Varying a minibinder against a Vibrionales DNA-binding protein

Target, a DNA-binding protein from Vibrionales: MSTISPVIPAPFVTYEEYSRVSGLPVGTIKDYVAQGKIVVKKKDRTKGRAFVNMVAMHELAAREAKELLG

Starting binder: DKDDNAIVYPLAIRSKKSGERYAVIVVEGGGRTEVHLKKVKDPFVYHFFRARNGIFIEQISERFGISEDEIRSLIESGDPELLANRLKELIAAQ

Modelled complex:
């Protein structure tokens, strides 16, 4: 079995960093998180900054591409 | 071929001619590689692809030996058909 996946250098990124790579304003990112469209790291508690789960977002992008194809 | 194990590499590109959102999707499975051009109606779905363009460019470059700079230049050209056709050519040349 050959499962060579690229190492994702930053599996969790701040909303500011996600805004930079995606081109979305942070406010839009927060709206999408609230709608469940952007996956965030599960918080252990309510404290701390929210982080986008880049691993999950990568898999969602691949799934959406497969759905577009048919 | 509808292979559930197929590996897909979507690239978001916006047409400079029409302003429309597209995905150029490289599909590898069943010993074949295909390149598809699809209009993306939902801006949220387009966002999924665009946010990951950097990673998918790296993966395509690594897998097929295509220059990352060439892929980025094609995306910046804003010509989705050119991107799709050029990727088909480059992959077939491997």
């Amino acid at each position: 079995m050959s499962t060579i996946s690229p190492v994702i250098p930053a599996p969790f990124v701040t909303y500011e960093e996600y805004s930079r790579v995606s081109g979305l304003p942070v406010g839009t990112i927060k709206d999408y998180v609230a709608q469940g469209k952007i996956v965030v790291k599960k918080k252990d508690r309510t404290k701390g900054r929210a982080f986008v789960n880049m691993v999950a977002m990568h898999e969602l992008a691949a799934r959406e591409a497969k759905e577009l194809l048919g | 071929d509808k292979d559930d194990n197929a590996i897909v590499y979507p690239l978001a590109i916006r047409s400079k001619k029409s302003g429309e959102r597209y995905a150029v999707i490289v599909v590898e499975g069943g010993g074949r590689t295909e390149v598809h051009l699809k209009k993306v109606k939902d801006p949220f779905v387009y966002h999924f692809f665009r946010a990951r363009n950097g990673i998918f460019i790296e993966q395509i470059s690594e897998r097929f030996g295509i220059s990352e700079d060439e892929i980025r230049s094609l995306i910046e050209s804003g010509d989705p058909e050119l991107l799709a056709n050029r990727l088909k050519e480059l992959i077939a040349a491997q």

Every structure and outcome below is a computed view of the interface, not a laboratory measurement.

Round 1. The binder's Phe49, in its first helix, rests against target Ala61, Glu64, Ala65 and Leu68. Does mutating phenylalanine 49 to tyrosine reduce the binder's hold? Prediction: Yes, the modelled hold is reduced, and the starting design remains the incumbent. The variant has no reliable placement on the target, perhaps because the added hydroxyl is costly to bury in a largely nonpolar patch.

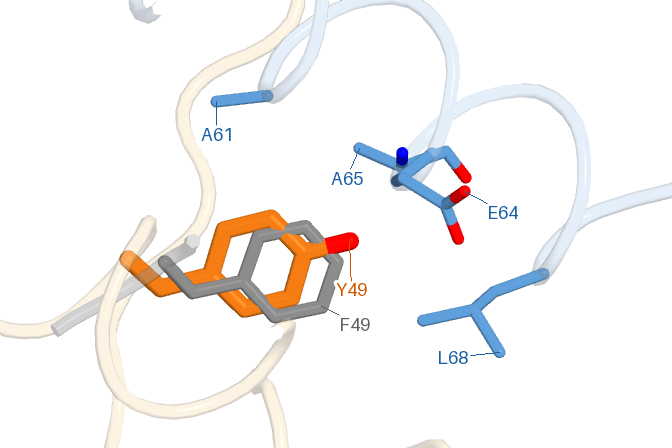
Phenylalanine 49 to tyrosine, with the old side chain in gray, the new one in orange, and target Ala61, Glu64, Ala65 and Leu68 in blue. Dashes in these pictures mark polar contacts in a single prediction; the text follows the consensus of the predictions, so the two can differ.

Round 2. Glu58, in the same binder helix, has no lasting contact with the target. Is the interaction likely to be reinforced by changing glutamate 58 to arginine? Prediction: Yes, it is expected to be greatly reinforced, and this variant becomes the incumbent. Arg58 hydrogen bonds to the backbone of target Val7, probably because it is long and can donate hydrogen bonds, which glutamate cannot. Binder Val27 also meets target Leu69, and binder Arg50 trades its hydrogen bond to target Ser22 for packing.

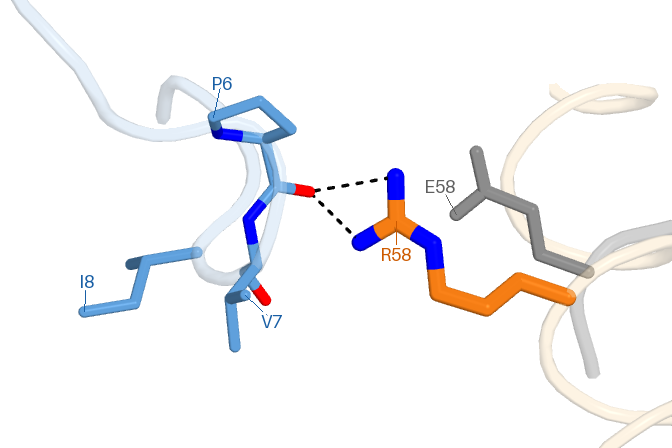
Glutamate 58 to arginine, beside target Pro6, Val7 and Ile8.

Round 3. Ala6, in a binder loop, hydrogen bonds through its backbone to target Lys66. Would you expect alanine 6 to aspartate to loosen the hold? Prediction: Yes, the computed hold loosens sharply. The backbone bond survives, but binder Val27 and Arg50 lose their packing on target Leu69 and Ser22, respectively. The local contacts do not explain the drop.

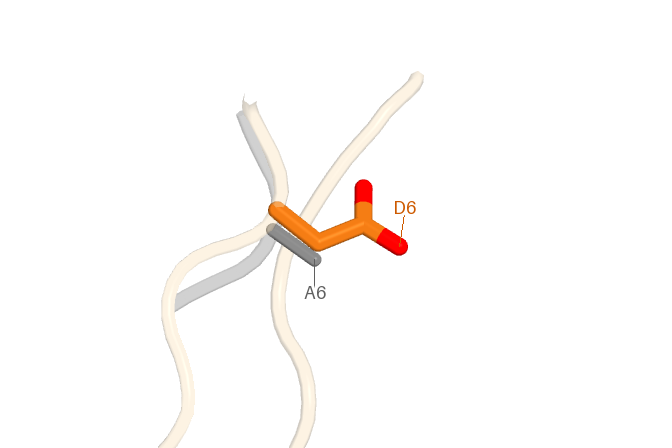
Alanine 6 to aspartate, with no target residue near enough to draw.

Round 4. Val8, on the binder's first strand, touches target Ala62, Ala65 and Lys66. Is valine 8 to tyrosine a help, a hindrance, or neither? Prediction: A large hindrance to modelled binding. Tyr8 touches target Ala65, Lys66 and Leu69, while binder Asp4 and Ala6 lose their backbone bonds to Lys66 and binder Val27 leaves Leu69. In this incumbent, the bulky ring may nudge the neighboring loop out of place.

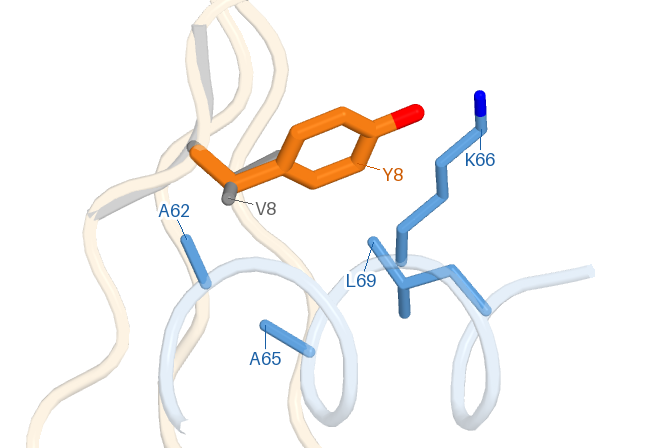
Valine 8 to tyrosine, beside target Ala62, Ala65, Lys66 and Leu69.

Round 5. Ile25, on the binder's second strand, lies against target Ala65, Leu68 and Leu69. With isoleucine 25 to methionine, would you call the result a stronger or weaker binder? Prediction: Much weaker, as computed, with no dependable bound arrangement. Methionine is also nonpolar, so the site may need the branched shape of isoleucine.

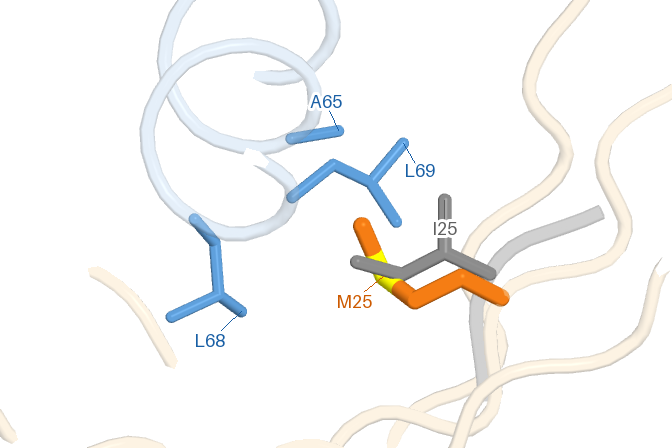
Isoleucine 25 to methionine, facing target Ala65, Leu68 and Leu69.

Round 6. Phe44, early in the binder's first helix, contacts target Tyr32 and Lys37. If the binder carried phenylalanine 44 to arginine, would binding get stronger? Prediction: No, it is expected to weaken greatly. Arg44 finds no steady partner and the binder shifts, with its Val45 leaving target Glu64 and its His47 switching hydrogen bond partners from target Ser22 to Tyr32. Losing a ring and placing a positive charge near target Lys37 are plausible causes.

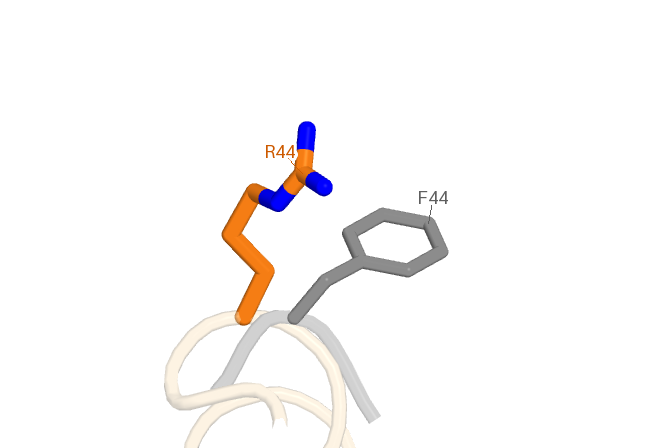
Phenylalanine 44 to arginine, with the old binder overlaid on the new pose and no target residue near enough to draw.

Round 7. Binder Phe49 still sits against target Ala61, Glu64, Ala65 and Leu68. Now that the incumbent carries Arg58, does phenylalanine 49 to tyrosine reduce its hold? Prediction: Yes, the modelled hold is greatly reduced. Again no trustworthy placement emerges, which suggests that the hydroxyl is unwelcome with or without Arg58.

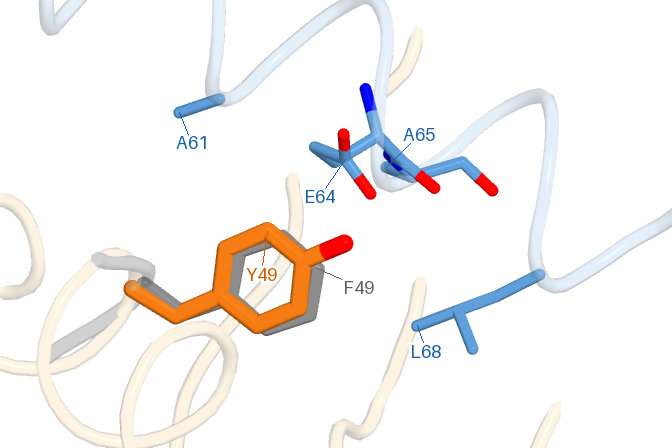
Phenylalanine 49 to tyrosine, against target Ala61, Glu64, Ala65 and Leu68.

Round 8. Return to binder Ile25 and its target partners Ala65, Leu68 and Leu69. Is isoleucine 25 to valine likely to reinforce the interaction? Prediction: No, the computed interaction is badly undermined, and the binder's position becomes uncertain. Valine keeps the branch but is a carbon smaller. Taken with methionine, this suggests that both shape and reach matter.

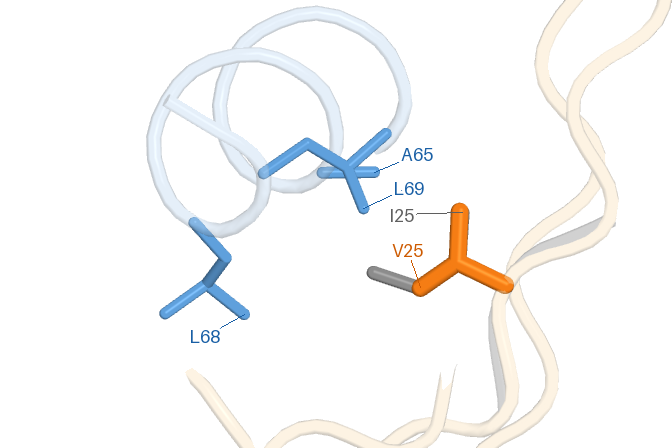
Isoleucine 25 to valine, overlaid on the earlier pose, with target Ala65, Leu68 and Leu69.

Round 9. Gln59, in the binder's first helix, only grazes target His58. Would you expect glutamine 59 to threonine to loosen the hold? Prediction: Yes, the modelled hold loosens. Thr59 keeps no stable contact with the target. It may be too short, and its branch near the backbone generally suits helices poorly.

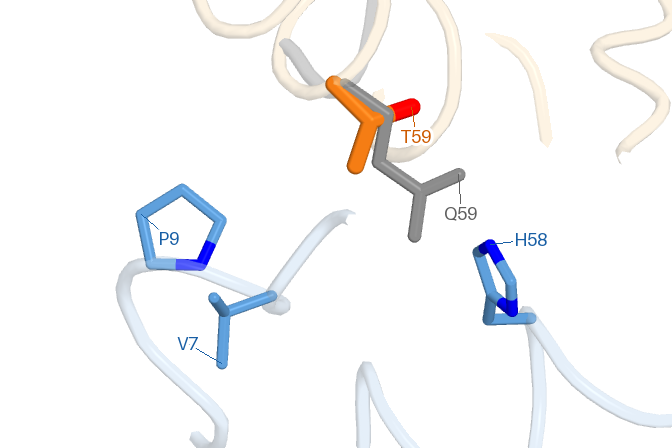
Glutamine 59 to threonine, with the old binder overlaid on the new pose, near target Val7, Pro9 and His58.

Round 10. Arg52, midway along that binder helix, lies against target Met54 and His58 and hydrogen bonds to the latter. What is your verdict on arginine 52 to methionine: help, hindrance, or neither? Prediction: A help to computed binding, so Met52 joins Arg58 in the incumbent. It touches target Met54, Met57, His58 and Ala61, a mostly nonpolar surface that probably prefers an uncharged chain. Among other adjustments, binder Gln59 now hydrogen bonds to target His58.

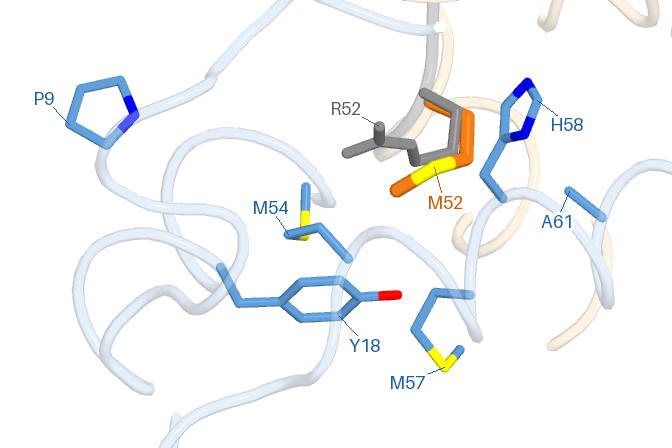
Arginine 52 to methionine, among target Pro9, Tyr18, Met54, Met57, His58 and Ala61.

Round 11. Arg50, in the same binder helix, leans on target Ser22. Would arginine 50 to histidine make a stronger or weaker binder? Prediction: A far weaker one is expected. His50 merely brushes target Leu24. Although some contacts form elsewhere, binder His47 loses target Ser22 and Leu24, and binder Phe44 loses target Tyr32. The shorter side chain may unsettle this whole edge of the interface.

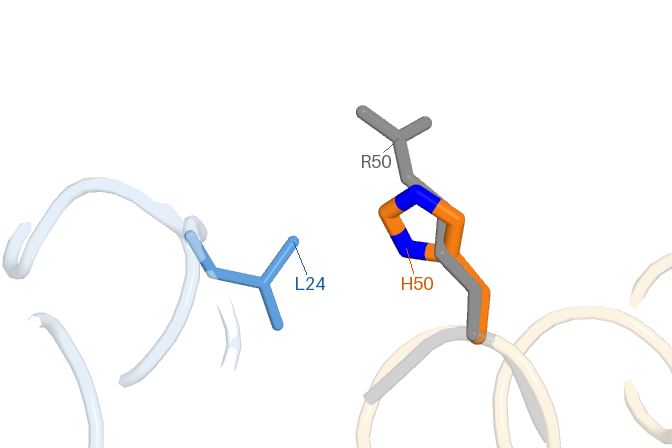
Arginine 50 to histidine, with the old binder overlaid on the new pose, near target Leu24.

Round 12. Binder Phe44 rests on target Tyr32 and Lys37. Would binding get stronger with phenylalanine 44 to tyrosine? Prediction: No, modelled binding stays about the same, and the incumbent stands. Tyr44 keeps both partners. Set beside the arginine result, this suggests that the ring matters and that there is room here for a hydroxyl.

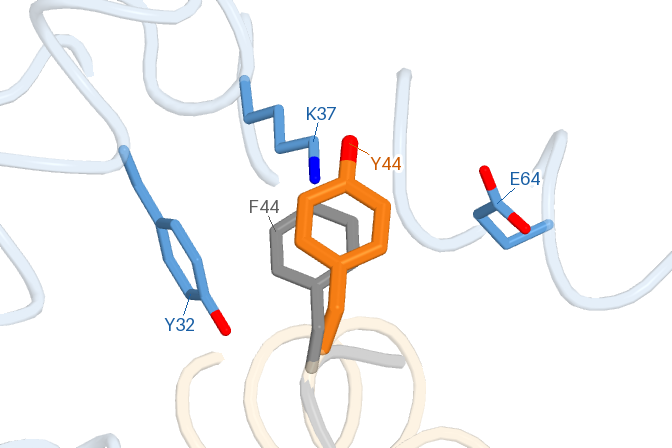
Phenylalanine 44 to tyrosine, beside target Tyr32, Lys37 and Glu64.

Round 13. One helical turn along, binder Phe48 touches target Lys37, Ile38 and Met57. Does phenylalanine 48 to leucine reduce the hold? Prediction: No, the computed hold becomes much firmer, and Leu48 enters the incumbent. It settles against Met57, Leu60 and Ala61 on the target helix, while binder Phe44 gains target Leu60 and binder Met52 gives up Ala61. The smaller side chain probably fits more comfortably between the two helices.

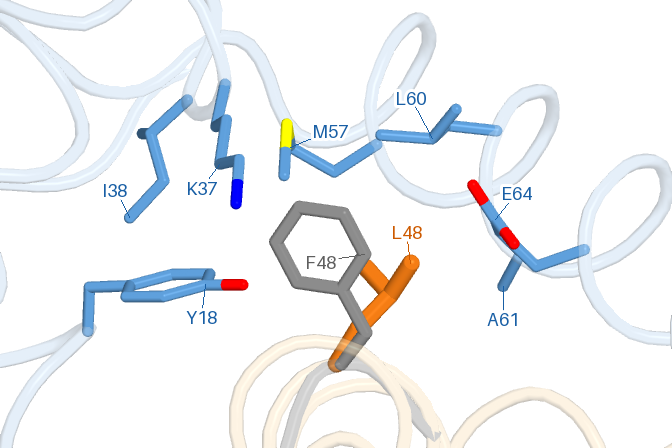
Phenylalanine 48 to leucine, with target residues including Lys37, Ile38, Met57, Leu60 and Ala61.

Round 14. Ile55, further along the binder helix, contacts target Ile8 and His58. Is isoleucine 55 to arginine likely to reinforce the interaction? Prediction: No, the modelled interaction is left much as it is, so Ile55 stays. Arg55 lies along target Pro9, Met54 and His58 and hydrogen bonds to the backbone of target Ala10. These gains may only repay the cost of pinning down a flexible, charged chain.

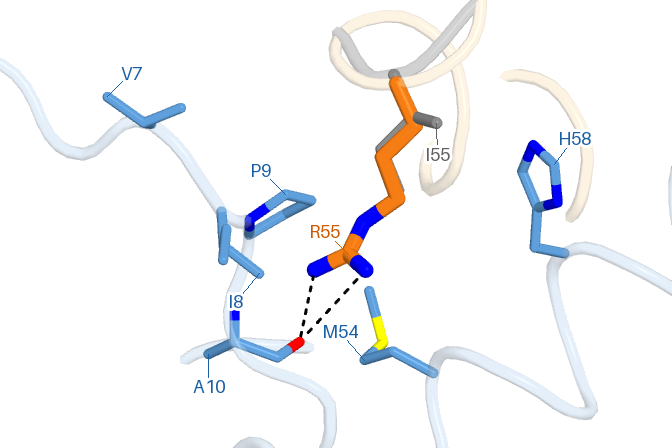
Isoleucine 55 to arginine, near target Val7, Ile8, Pro9, Ala10, Met54 and His58.

Round 15. With binder Ile55 still against target Ile8 and His58, would you expect isoleucine 55 to leucine to loosen the hold? Prediction: No, the computed hold is essentially unchanged, and the incumbent stays. Leu55 touches the same residues, so the exact branching seems unimportant here.

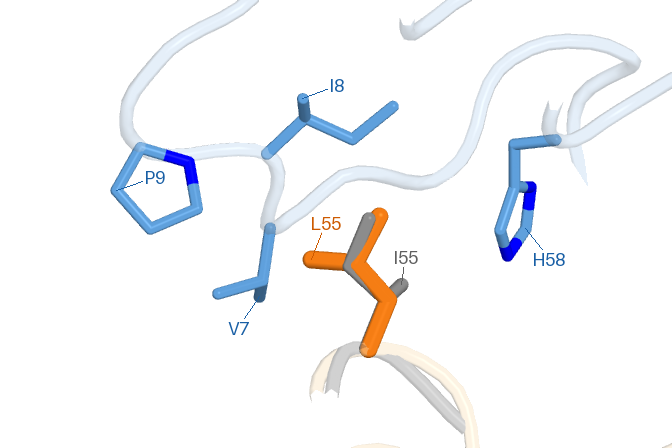
Isoleucine 55 to leucine, near target Val7, Ile8, Pro9 and His58.

Round 16. Binder Val8 still meets target Ala62, Ala65 and Lys66. In an incumbent that now has Leu48 and Met52, is valine 8 to tyrosine a help, a hindrance, or neither? Prediction: Neither, really, for modelled binding, and Val8 stays. As in round 4, Tyr8 touches target Ala65, Lys66 and Leu69, and binder Ala6 loses its backbone bond. Better packing along the binder helix may now make that disturbance tolerable.

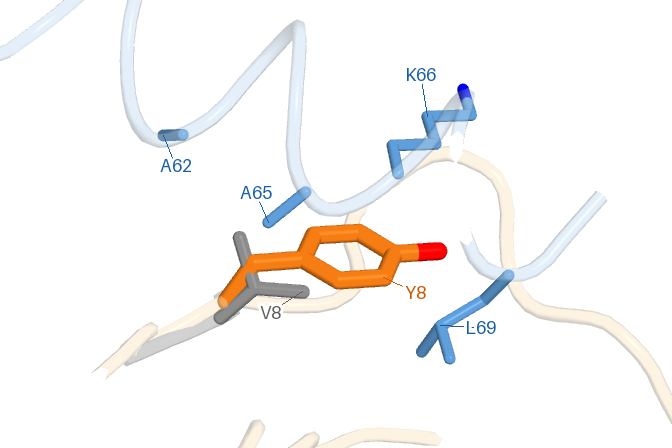
Valine 8 to tyrosine, facing target Ala62, Ala65, Lys66 and Leu69.

Round 17. Val45, in the binder's first helix, sits against target Glu64. Would you call the binder stronger or weaker after valine 45 to threonine? Prediction: Neither; expected binding is comparable, and the mutation is not kept. Thr45 only skims Glu64, which suggests that this contact contributes little.

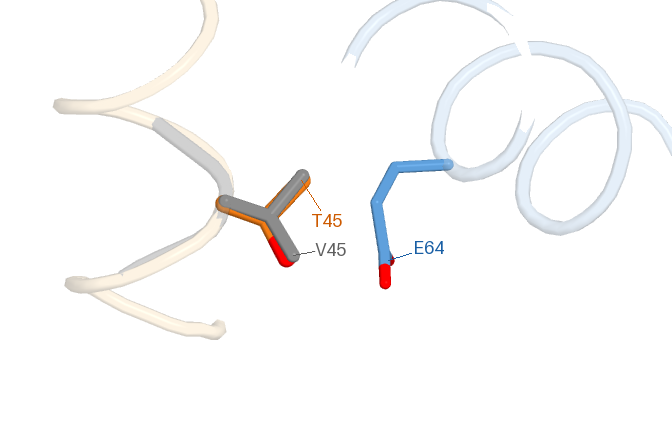
Valine 45 to threonine, beside target Glu64.

Round 18. Consider binder Val8 again, against target Ala62, Ala65 and Lys66. If the binder carried valine 8 to alanine, would binding get stronger? Prediction: No, computed binding stays about level, and the incumbent remains. Ala8 makes only faint contact with the same residues, so this design seems not to depend on close packing there.

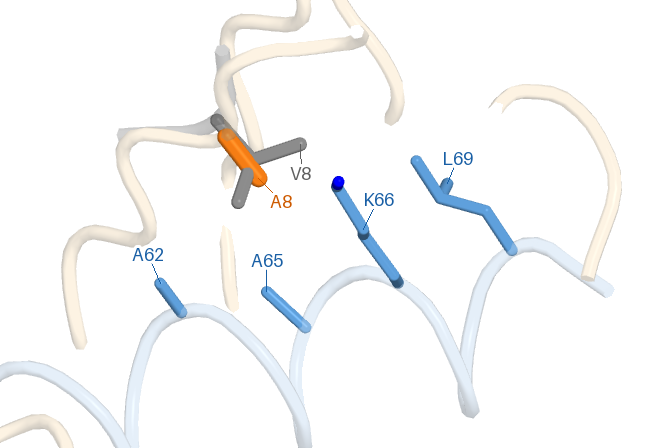
Valine 8 to alanine, facing target Ala62, Ala65, Lys66 and Leu69.

Round 19. Binder Met52 nestles against target Met54, Met57 and His58. Does methionine 52 to phenylalanine reduce the hold? Prediction: No, the modelled hold is about the same, and Met52 stays. Phe52 keeps those partners, so either nonpolar side chain appears to serve. New target contacts at binder Phe44 and Leu48 may offset those that binder Ile55 and Gln59 lose with target His58.

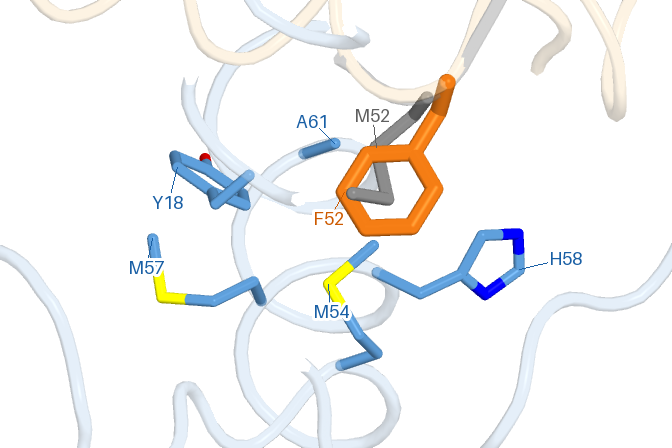
Methionine 52 to phenylalanine, among target Tyr18, Met54, Met57, His58 and Ala61.

The best design carries glutamate 58 to arginine, arginine 52 to methionine and phenylalanine 48 to leucine. It is predicted to bind far better than the start, and its interface is modelled with confidence.

Final binder: DKDDNAIVYPLAIRSKKSGERYAVIVVEGGGRTEVHLKKVKDPFVYHLFRAMNGIFIRQISERFGISEDEIRSLIESGDPELLANRLKELIAAQ

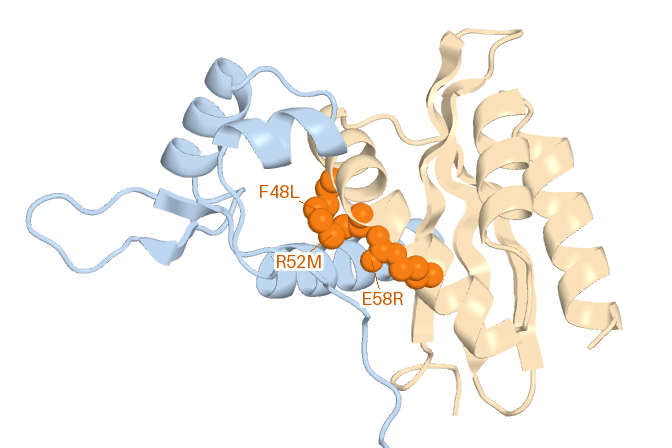
The final complex, with the target in pale blue, the binder in pale orange, and side chains that differ from the start as orange spheres.

The predictions favor a binder that covers the target's helical surface from Met54 to Leu69 with well-fitted nonpolar side chains. On the binder helix, that means leucine over phenylalanine at 48, phenylalanine at 49, and methionine or phenylalanine over arginine at 52. On the binder's second strand, it means isoleucine at 25.

Around that core, they favor an aromatic ring at binder position 44 against target Tyr32 and Lys37. They also favor long polar side chains at binder positions 50, 58 and 59: arginine against target Ser22, arginine reaching the backbone of target Val7, and glutamine beside target His58. Binder positions 45 and 55 accept the substitutions tried, as does position 8 once Leu48 and Met52 are present.

The changes to avoid in the binder, according to the predictions, are a hydroxyl on the ring at 49, methionine or valine at 25, arginine at 44, aspartate at 6, and the shorter histidine at 50 or threonine at 59.